# Substitutions in a minibinder against a DksA/TraR zinc finger protein

The target is the zinc finger DksA/TraR C4-type domain-containing protein from Cytophagales.

Target sequence: MDINEKKEIRTAIEEKIVELEQRVQDLTVATKPMGLDNAVGRLSRMDYINNKTIDEANLRASEQKLEALRRWLDLIDTEKFGKCSRCGNEINPKRLLFMPESTRCIHCAGK

Starting minibinder sequence: PHYALKRVYRRRDEVYERVKEREELFKELARRWNAIESNYILTGDAEEFIRQAEALFDEMEAKAQ

Predicted starting complex, target first:
Amino acid sequence: MDINEKKEIRTAIEEKIVELEQRVQDLTVATKPMGLDNAVGRLSRMDYINNKTIDEANLRASEQKLEALRRWLDLIDTEKFGKCSRCGNEINPKRLLFMPESTRCIHCAGK
Amino acid sequence: PHYALKRVYRRRDEVYERVKEREELFKELARRWNAIESNYILTGDAEEFIRQAEALFDEMEAKAQ
Repeated sequence: MDINEKKEIRTAIEEKIVELEQRVQDLTVATKPMGLDNAVGRLSRMDYINNKTIDEANLRASEQKLEALRRWLDLIDTEKFGKCSRCGNEINPKRLLFMPESTRCIHCAGK
Repeated sequence: PHYALKRVYRRRDEVYERVKEREELFKELARRWNAIESNYILTGDAEEFIRQAEALFDEMEAKAQ
């Protein structure tokens, strides 16, 4: 991976981190316990539980992406940067630029 | 929305594989995908995200023919 490719990928990573940090902050607020009882009706309570479950799944997914991006920045000045976490082969730089949260090469993705 | 979201990310990989060697198509895909995903990340509007992403992928596949 040459210096220009690495610079572009770093910029993409940094931009997505900013967006995901905002998203995580918003989802953290949305998933806080309300405290009040919302047993006005069983249907009302079921809607609250379902919406909270969806928001919690979205929060977890966003945190996982954020963790992957931060790990790349931690590795940026090392020989491990851009290497597949499963097989150790270089990840195609275009793949990293396009999907910077990816930690696996195309062959190991989905395994 | 779970199946549709998973399908969007699977199609993203598939469309990338079809256009990665065509530099101008790849750059167009990357730019437009980033804008669509950024809007989804910031708004949480999954229906709009799915609609915009699938329209992008349809256009990219047509241009790759």

All structures and changes in binding described here come from computation, not from measurement.

Mutant 1. Y to E at position 16, in the binder's first helix: predicted binding drops sharply. In the parent sequence, meaning the best design so far, Y16 lies against target K94, R95, F98 and M99 and hydrogen bonds to N92 and the R95 backbone. With glutamate, the binder cannot be placed reliably. A negative charge near two basic residues is apparently no replacement for the broad ring.

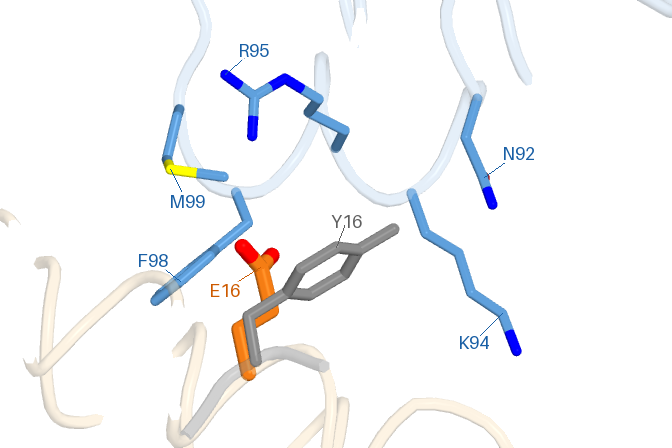
Y to E at position 16, overlaid on the parent's pose, with the old side chain gray, the new one orange, and target N92, K94, R95, F98 and M99 blue. These views use one predicted model apiece and draw its polar contacts as dashes; the discussion ignores those that don't recur across predictions.

Mutant 2. With F to I at position 26, in the second helix, the complex is predicted to be far weaker than the parent's. F26 rests on target K94 and F98, whereas the mutant has no dependable binding mode. Isoleucine is still hydrophobic, so the likely loss is the reach and flat face of the ring.

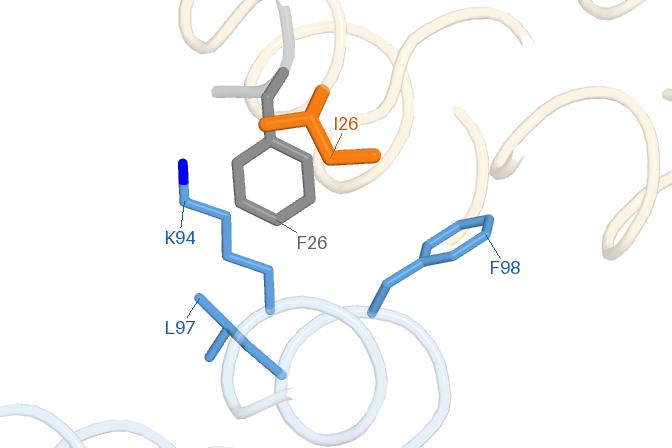
F to I at position 26, with target K94, L97 and F98.

Mutant 3. Set W to F at position 33 against the parent sequence, and the mutant is expected to bind much more weakly. W33, on the second helix, also meets target F98. Phenylalanine leaves the docking uncertain, which suggests that a smaller aromatic ring cannot cover what the indole does.

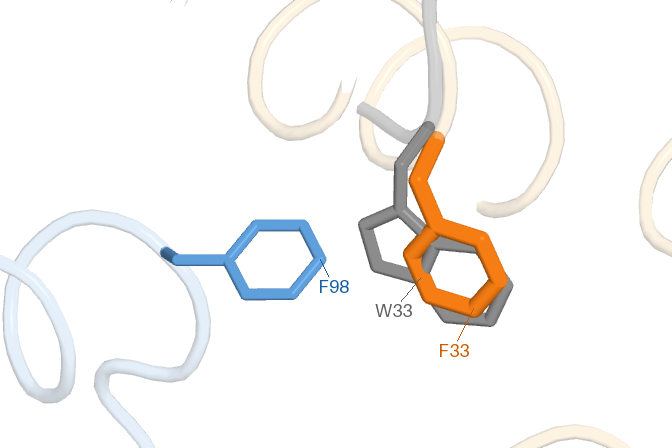
W to F at position 33, overlaid on the parent's pose beside target F98.

Mutant 4. The K to R substitution at position 27 seems to help predicted binding. The lysine, on the second helix, has no stable partner, but arginine forms a salt bridge with target E8, and neighbouring binder F26 picks up target L97. Since the charge is unchanged, the gain probably comes from the reach and hydrogen bonding geometry of the guanidinium group. This mutant becomes the parent sequence.

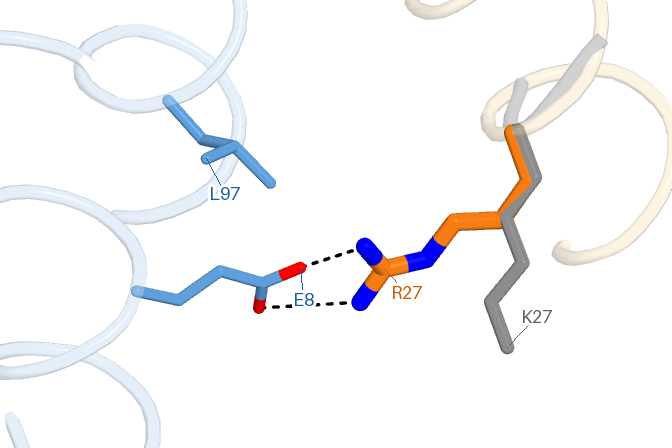
K to R at position 27, with target E8 and L97.

Mutant 5. For L to V at position 29, the predicted direction is steeply downward. L29 is another second-helix residue pressed against target F98, and with valine no convincing complex emerges. Valine is shorter and less comfortable in a helix, and either could loosen the fit around that ring.

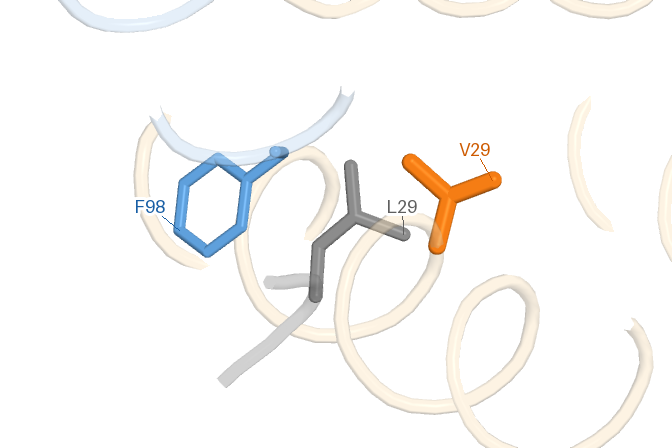
L to V at position 29, with target F98.

Mutant 6. R to H at position 12 severely compromises computed affinity. From the first helix, R12 leans on target F98 and M99 and pairs with E101. The histidine mutant gives no trustworthy placement, so we cannot tell whether the trouble lies in the contacts removed or the ring introduced.

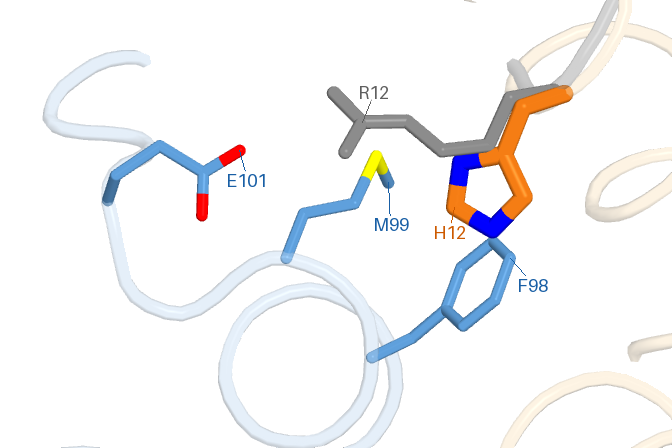
R to H at position 12, overlaid on the parent's pose, with target F98, M99 and E101.

Mutant 7. F to D at position 26: predicted binding falls a long way. In the current parent, F26 touches target K94, L97 and F98, while aspartate yields no reliable complex. Burying a short carboxylate against leucine and phenylalanine is probably costly, even with a lysine nearby. Together with the isoleucine result, this argues for a large, flat hydrophobe here.

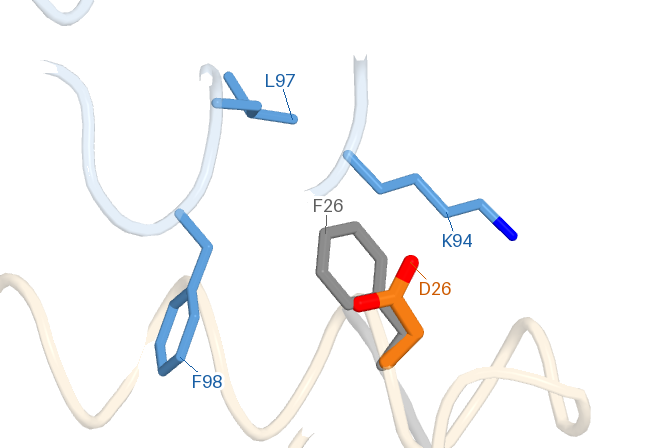
F to D at position 26, overlaid on the parent's pose, with target K94, L97 and F98.

Mutant 8. With I to A at position 41, the modelled complex is much less tight than the parent's. I41, farther along the second helix, sits against E19, L20 and R23 on a target helix. Alanine only grazes E19 and R23. Binder A30 gains contact with target F98, and binder E37 no longer sits close to the like-charged target E101, but neither appears to repay the lost packing.

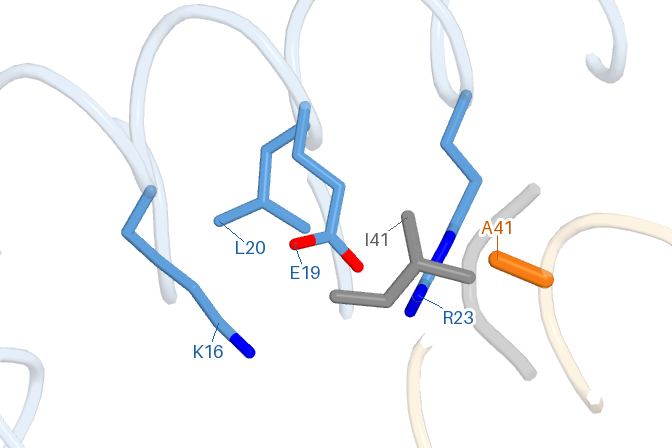
I to A at position 41, with target K16, E19, L20 and R23.

Mutant 9. Compare W to L at position 33 with the parent sequence, and the mutant is predicted to bind far more weakly. Where tryptophan lay against target F98, leucine leaves no well-defined binding mode. Neither a smaller aromatic nor an aliphatic side chain stands in, so the size and shape of the indole seem to matter.

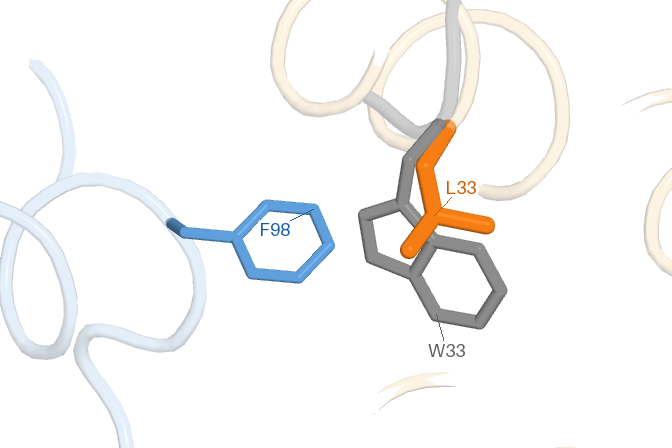
W to L at position 33, overlaid on the parent's pose beside target F98.

Mutant 10. Y to W at position 40, in the second helix, seems to hurt predicted binding badly. Both rings merely brush target N58, and the only other change is an added contact between binder A30 and target F98. The contacts do not explain the loss.

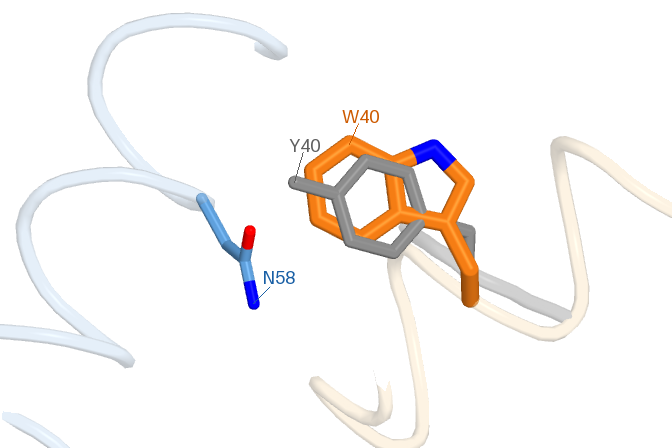
Y to W at position 40 near target N58, with the parent binder overlaid on the mutant's pose.

Mutant 11. For R to F at position 27, computed binding heads sharply down. Phenylalanine cannot make the salt bridge to target E8 and finds no lasting contact of its own. Binder E23 also loses its bridge to target K94, and F26 its contact with target L97, although A30 gains target F98. This site seems to call for a charge that reaches E8, with little use for hydrophobic bulk.

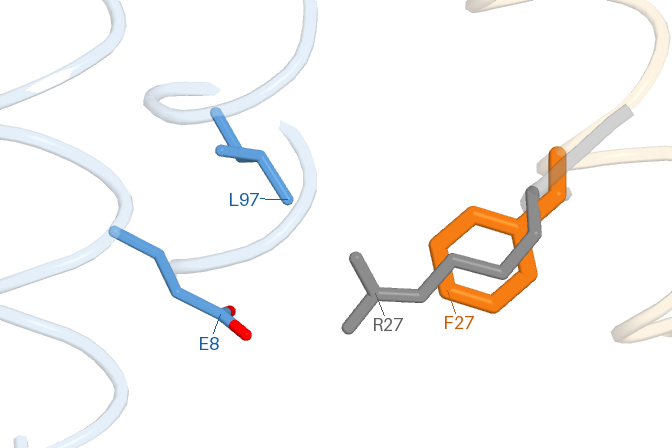
R to F at position 27, with target E8 and L97.

Mutant 12. K to V at position 20 boosts predicted affinity. This residue, in the loop between the binder's first two helices, hydrogen bonds through its backbone to target K94. Valine keeps that bond and adds packing against K94, plausibly on the lysine's aliphatic stem. Removing a positive charge next to another may also help. The parent sequence now carries V20 and R27.

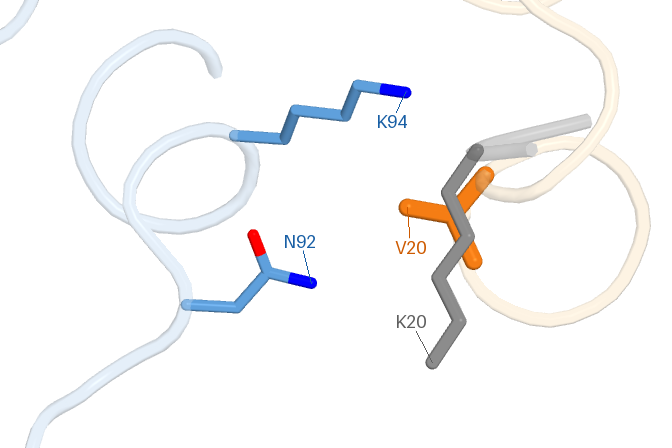
K to V at position 20, with target N92 and K94.

Mutant 13. Y to L at position 16: predicted binding goes down. Leucine retains packing with target R95 and F98 but gives up K94, M99 and the hydrogen bond to the R95 backbone, and binder F26 slips off F98. New contacts from binder D13 to target R95 and from I41 to target K16 do not make up the difference. A hydrophobe seems to do part of the tyrosine's job, which glutamate could not.

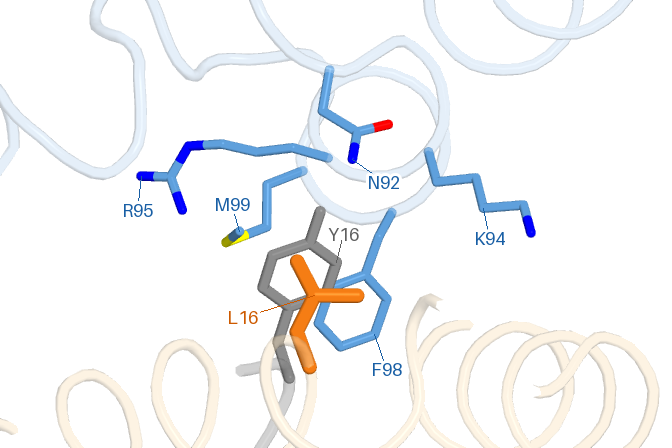
Y to L at position 16, with target N92, K94, R95, F98 and M99.

Mutant 14. With I to W at position 41, the complex is expected to hold far less tightly than the parent's. Tryptophan meets the same target residues, E19, L20 and R23, while binder L42 loses its contact with E19. That is little visible change for so large an effect, though the bulky ring may wedge the helices apart. Given the alanine result, a medium-sized side chain appears to fit best.

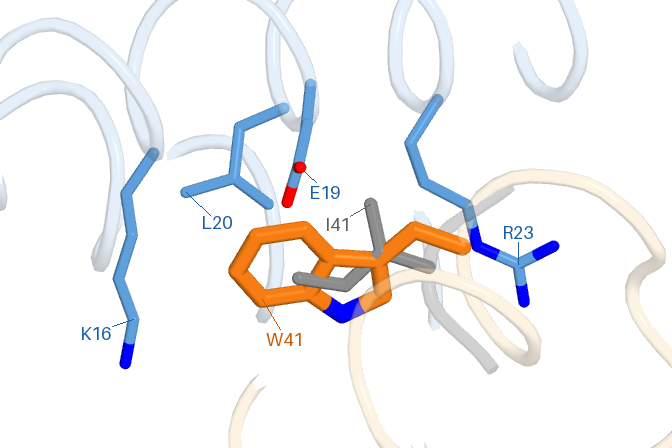
I to W at position 41, with target K16, E19, L20 and R23.

Mutant 15. Take A to S at position 30 against the parent sequence, and modelled binding is much weaker. Either residue, on the second helix, makes only glancing contact with target F98, so the contacts offer no explanation. A hydroxyl may be unwelcome among binder F26, L29 and W33, but that is conjecture.

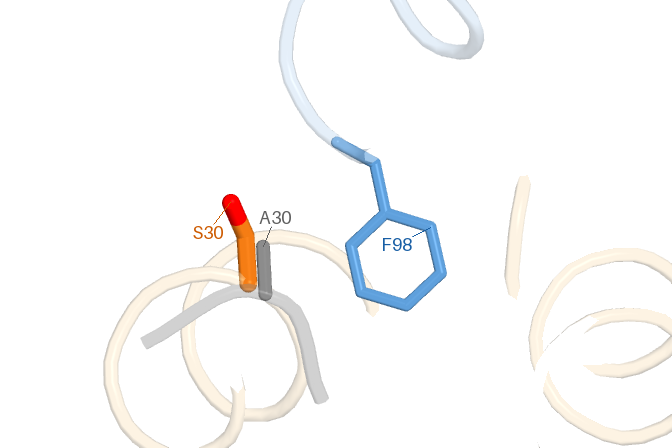
A to S at position 30, with target F98.

Mutant 16. The R to A substitution at position 12 is predicted to help. Alanine still touches target F98 but gives up M99 and the E101 salt bridge. Around it, binder Y9 gains target M99 as Y16 loses it, and binder D13 bridges to target R95 and packs against I106. A small residue may let the first helix settle better, which a histidine ring would not allow. A12 joins V20 and R27 in the parent sequence.

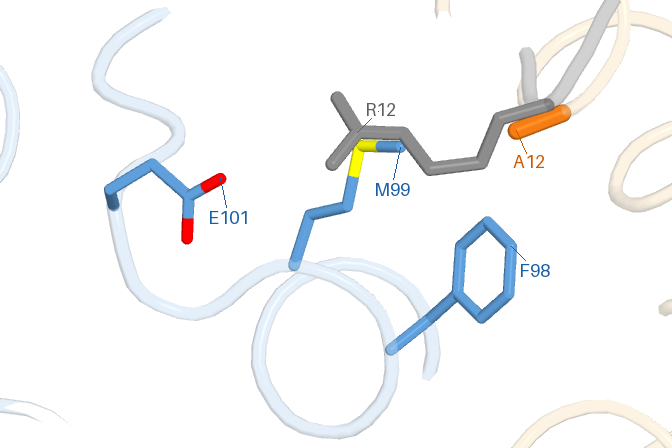
R to A at position 12, with target F98, M99 and E101.

Mutant 17. For V to Y at position 20, predicted binding shows no clear movement either way. The backbone hydrogen bond to target K94 survives, while the packing on K94 and the contact from binder Y9 to target M99 disappear. Valine's advantage over lysine may therefore owe more to removing the charge than to packing. The parent sequence keeps V20.

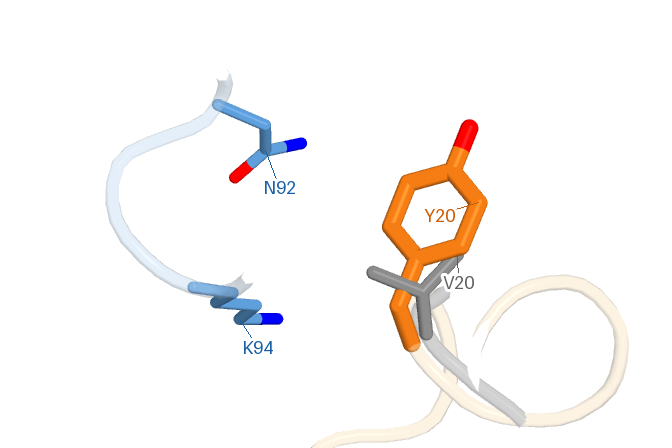
V to Y at position 20, with target N92 and K94.

Mutant 18. E to H at position 37 leaves computed affinity about where it was. On the second helix, E37 bridges to target K16 and K65 but also sits near the negative E101. Histidine trades all of this for a hydrogen bond to K16, so lost attraction and relieved repulsion may roughly cancel. The parent sequence keeps E37.

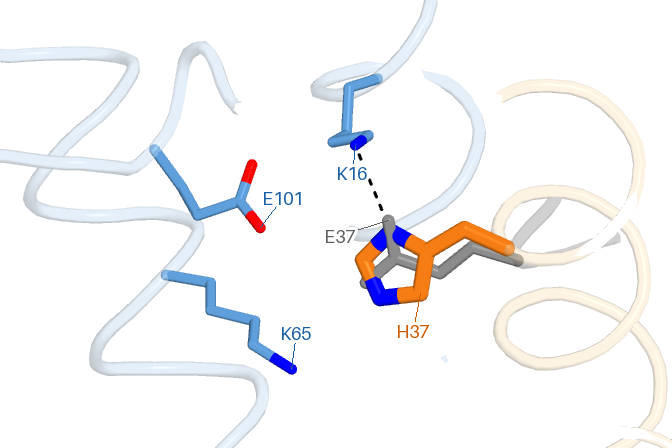
E to H at position 37, with target K16, K65 and E101.

The best design overall is mutant 16, which combines R to A at position 12, K to V at position 20 and K to R at position 27. It is predicted to bind far better than the starting sequence, and its interface is modelled with confidence.

Final sequence: PHYALKRVYRRADEVYERVVEREELFRELARRWNAIESNYILTGDAEEFIRQAEALFDEMEAKAQ

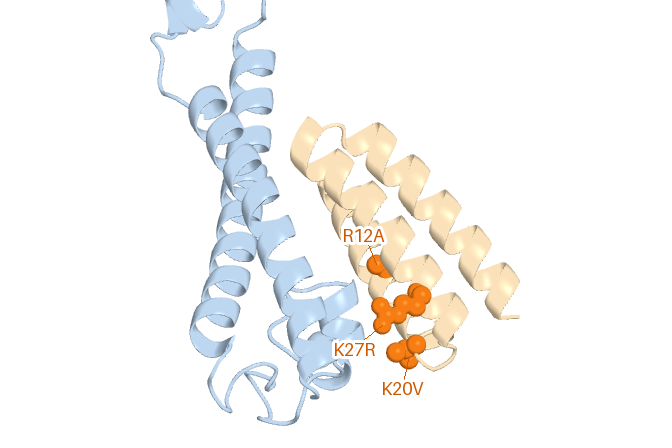
The whole final complex, with the target pale blue, the binder pale orange, and the side chains that differ from the start (A12, V20 and R27) as orange spheres.

What the predictions favor above all is a closely fitted hydrophobic surround for target F98 and its neighbours K94, R95, L97 and M99. The binder supplies it with Y16, which offers both a ring and a hydrogen bond, the large aromatics F26 and W33, and L29. Every replacement tried at these positions lowers predicted binding, even the conservative ones. A second patch, around target E19, L20 and R23, favors a medium hydrophobe at binder position 41, where isoleucine beats both alanine and tryptophan.

Around these patches, the predictions favor arginine at binder position 27 to reach target E8, a small alanine at 12 even at the price of a salt bridge, and an uncharged residue at 20 whose backbone bonds to target K94. Position 37 accepts glutamate or histidine. The things to avoid are shrinking the residues at 16, 26, 29 and 33, placing an acid at 16 or 26, and introducing histidine at 12 or phenylalanine at 27. Binder A30 and Y40 are also best kept: they hardly touch the target, yet serine at 30 and tryptophan at 40 each carry a large predicted cost.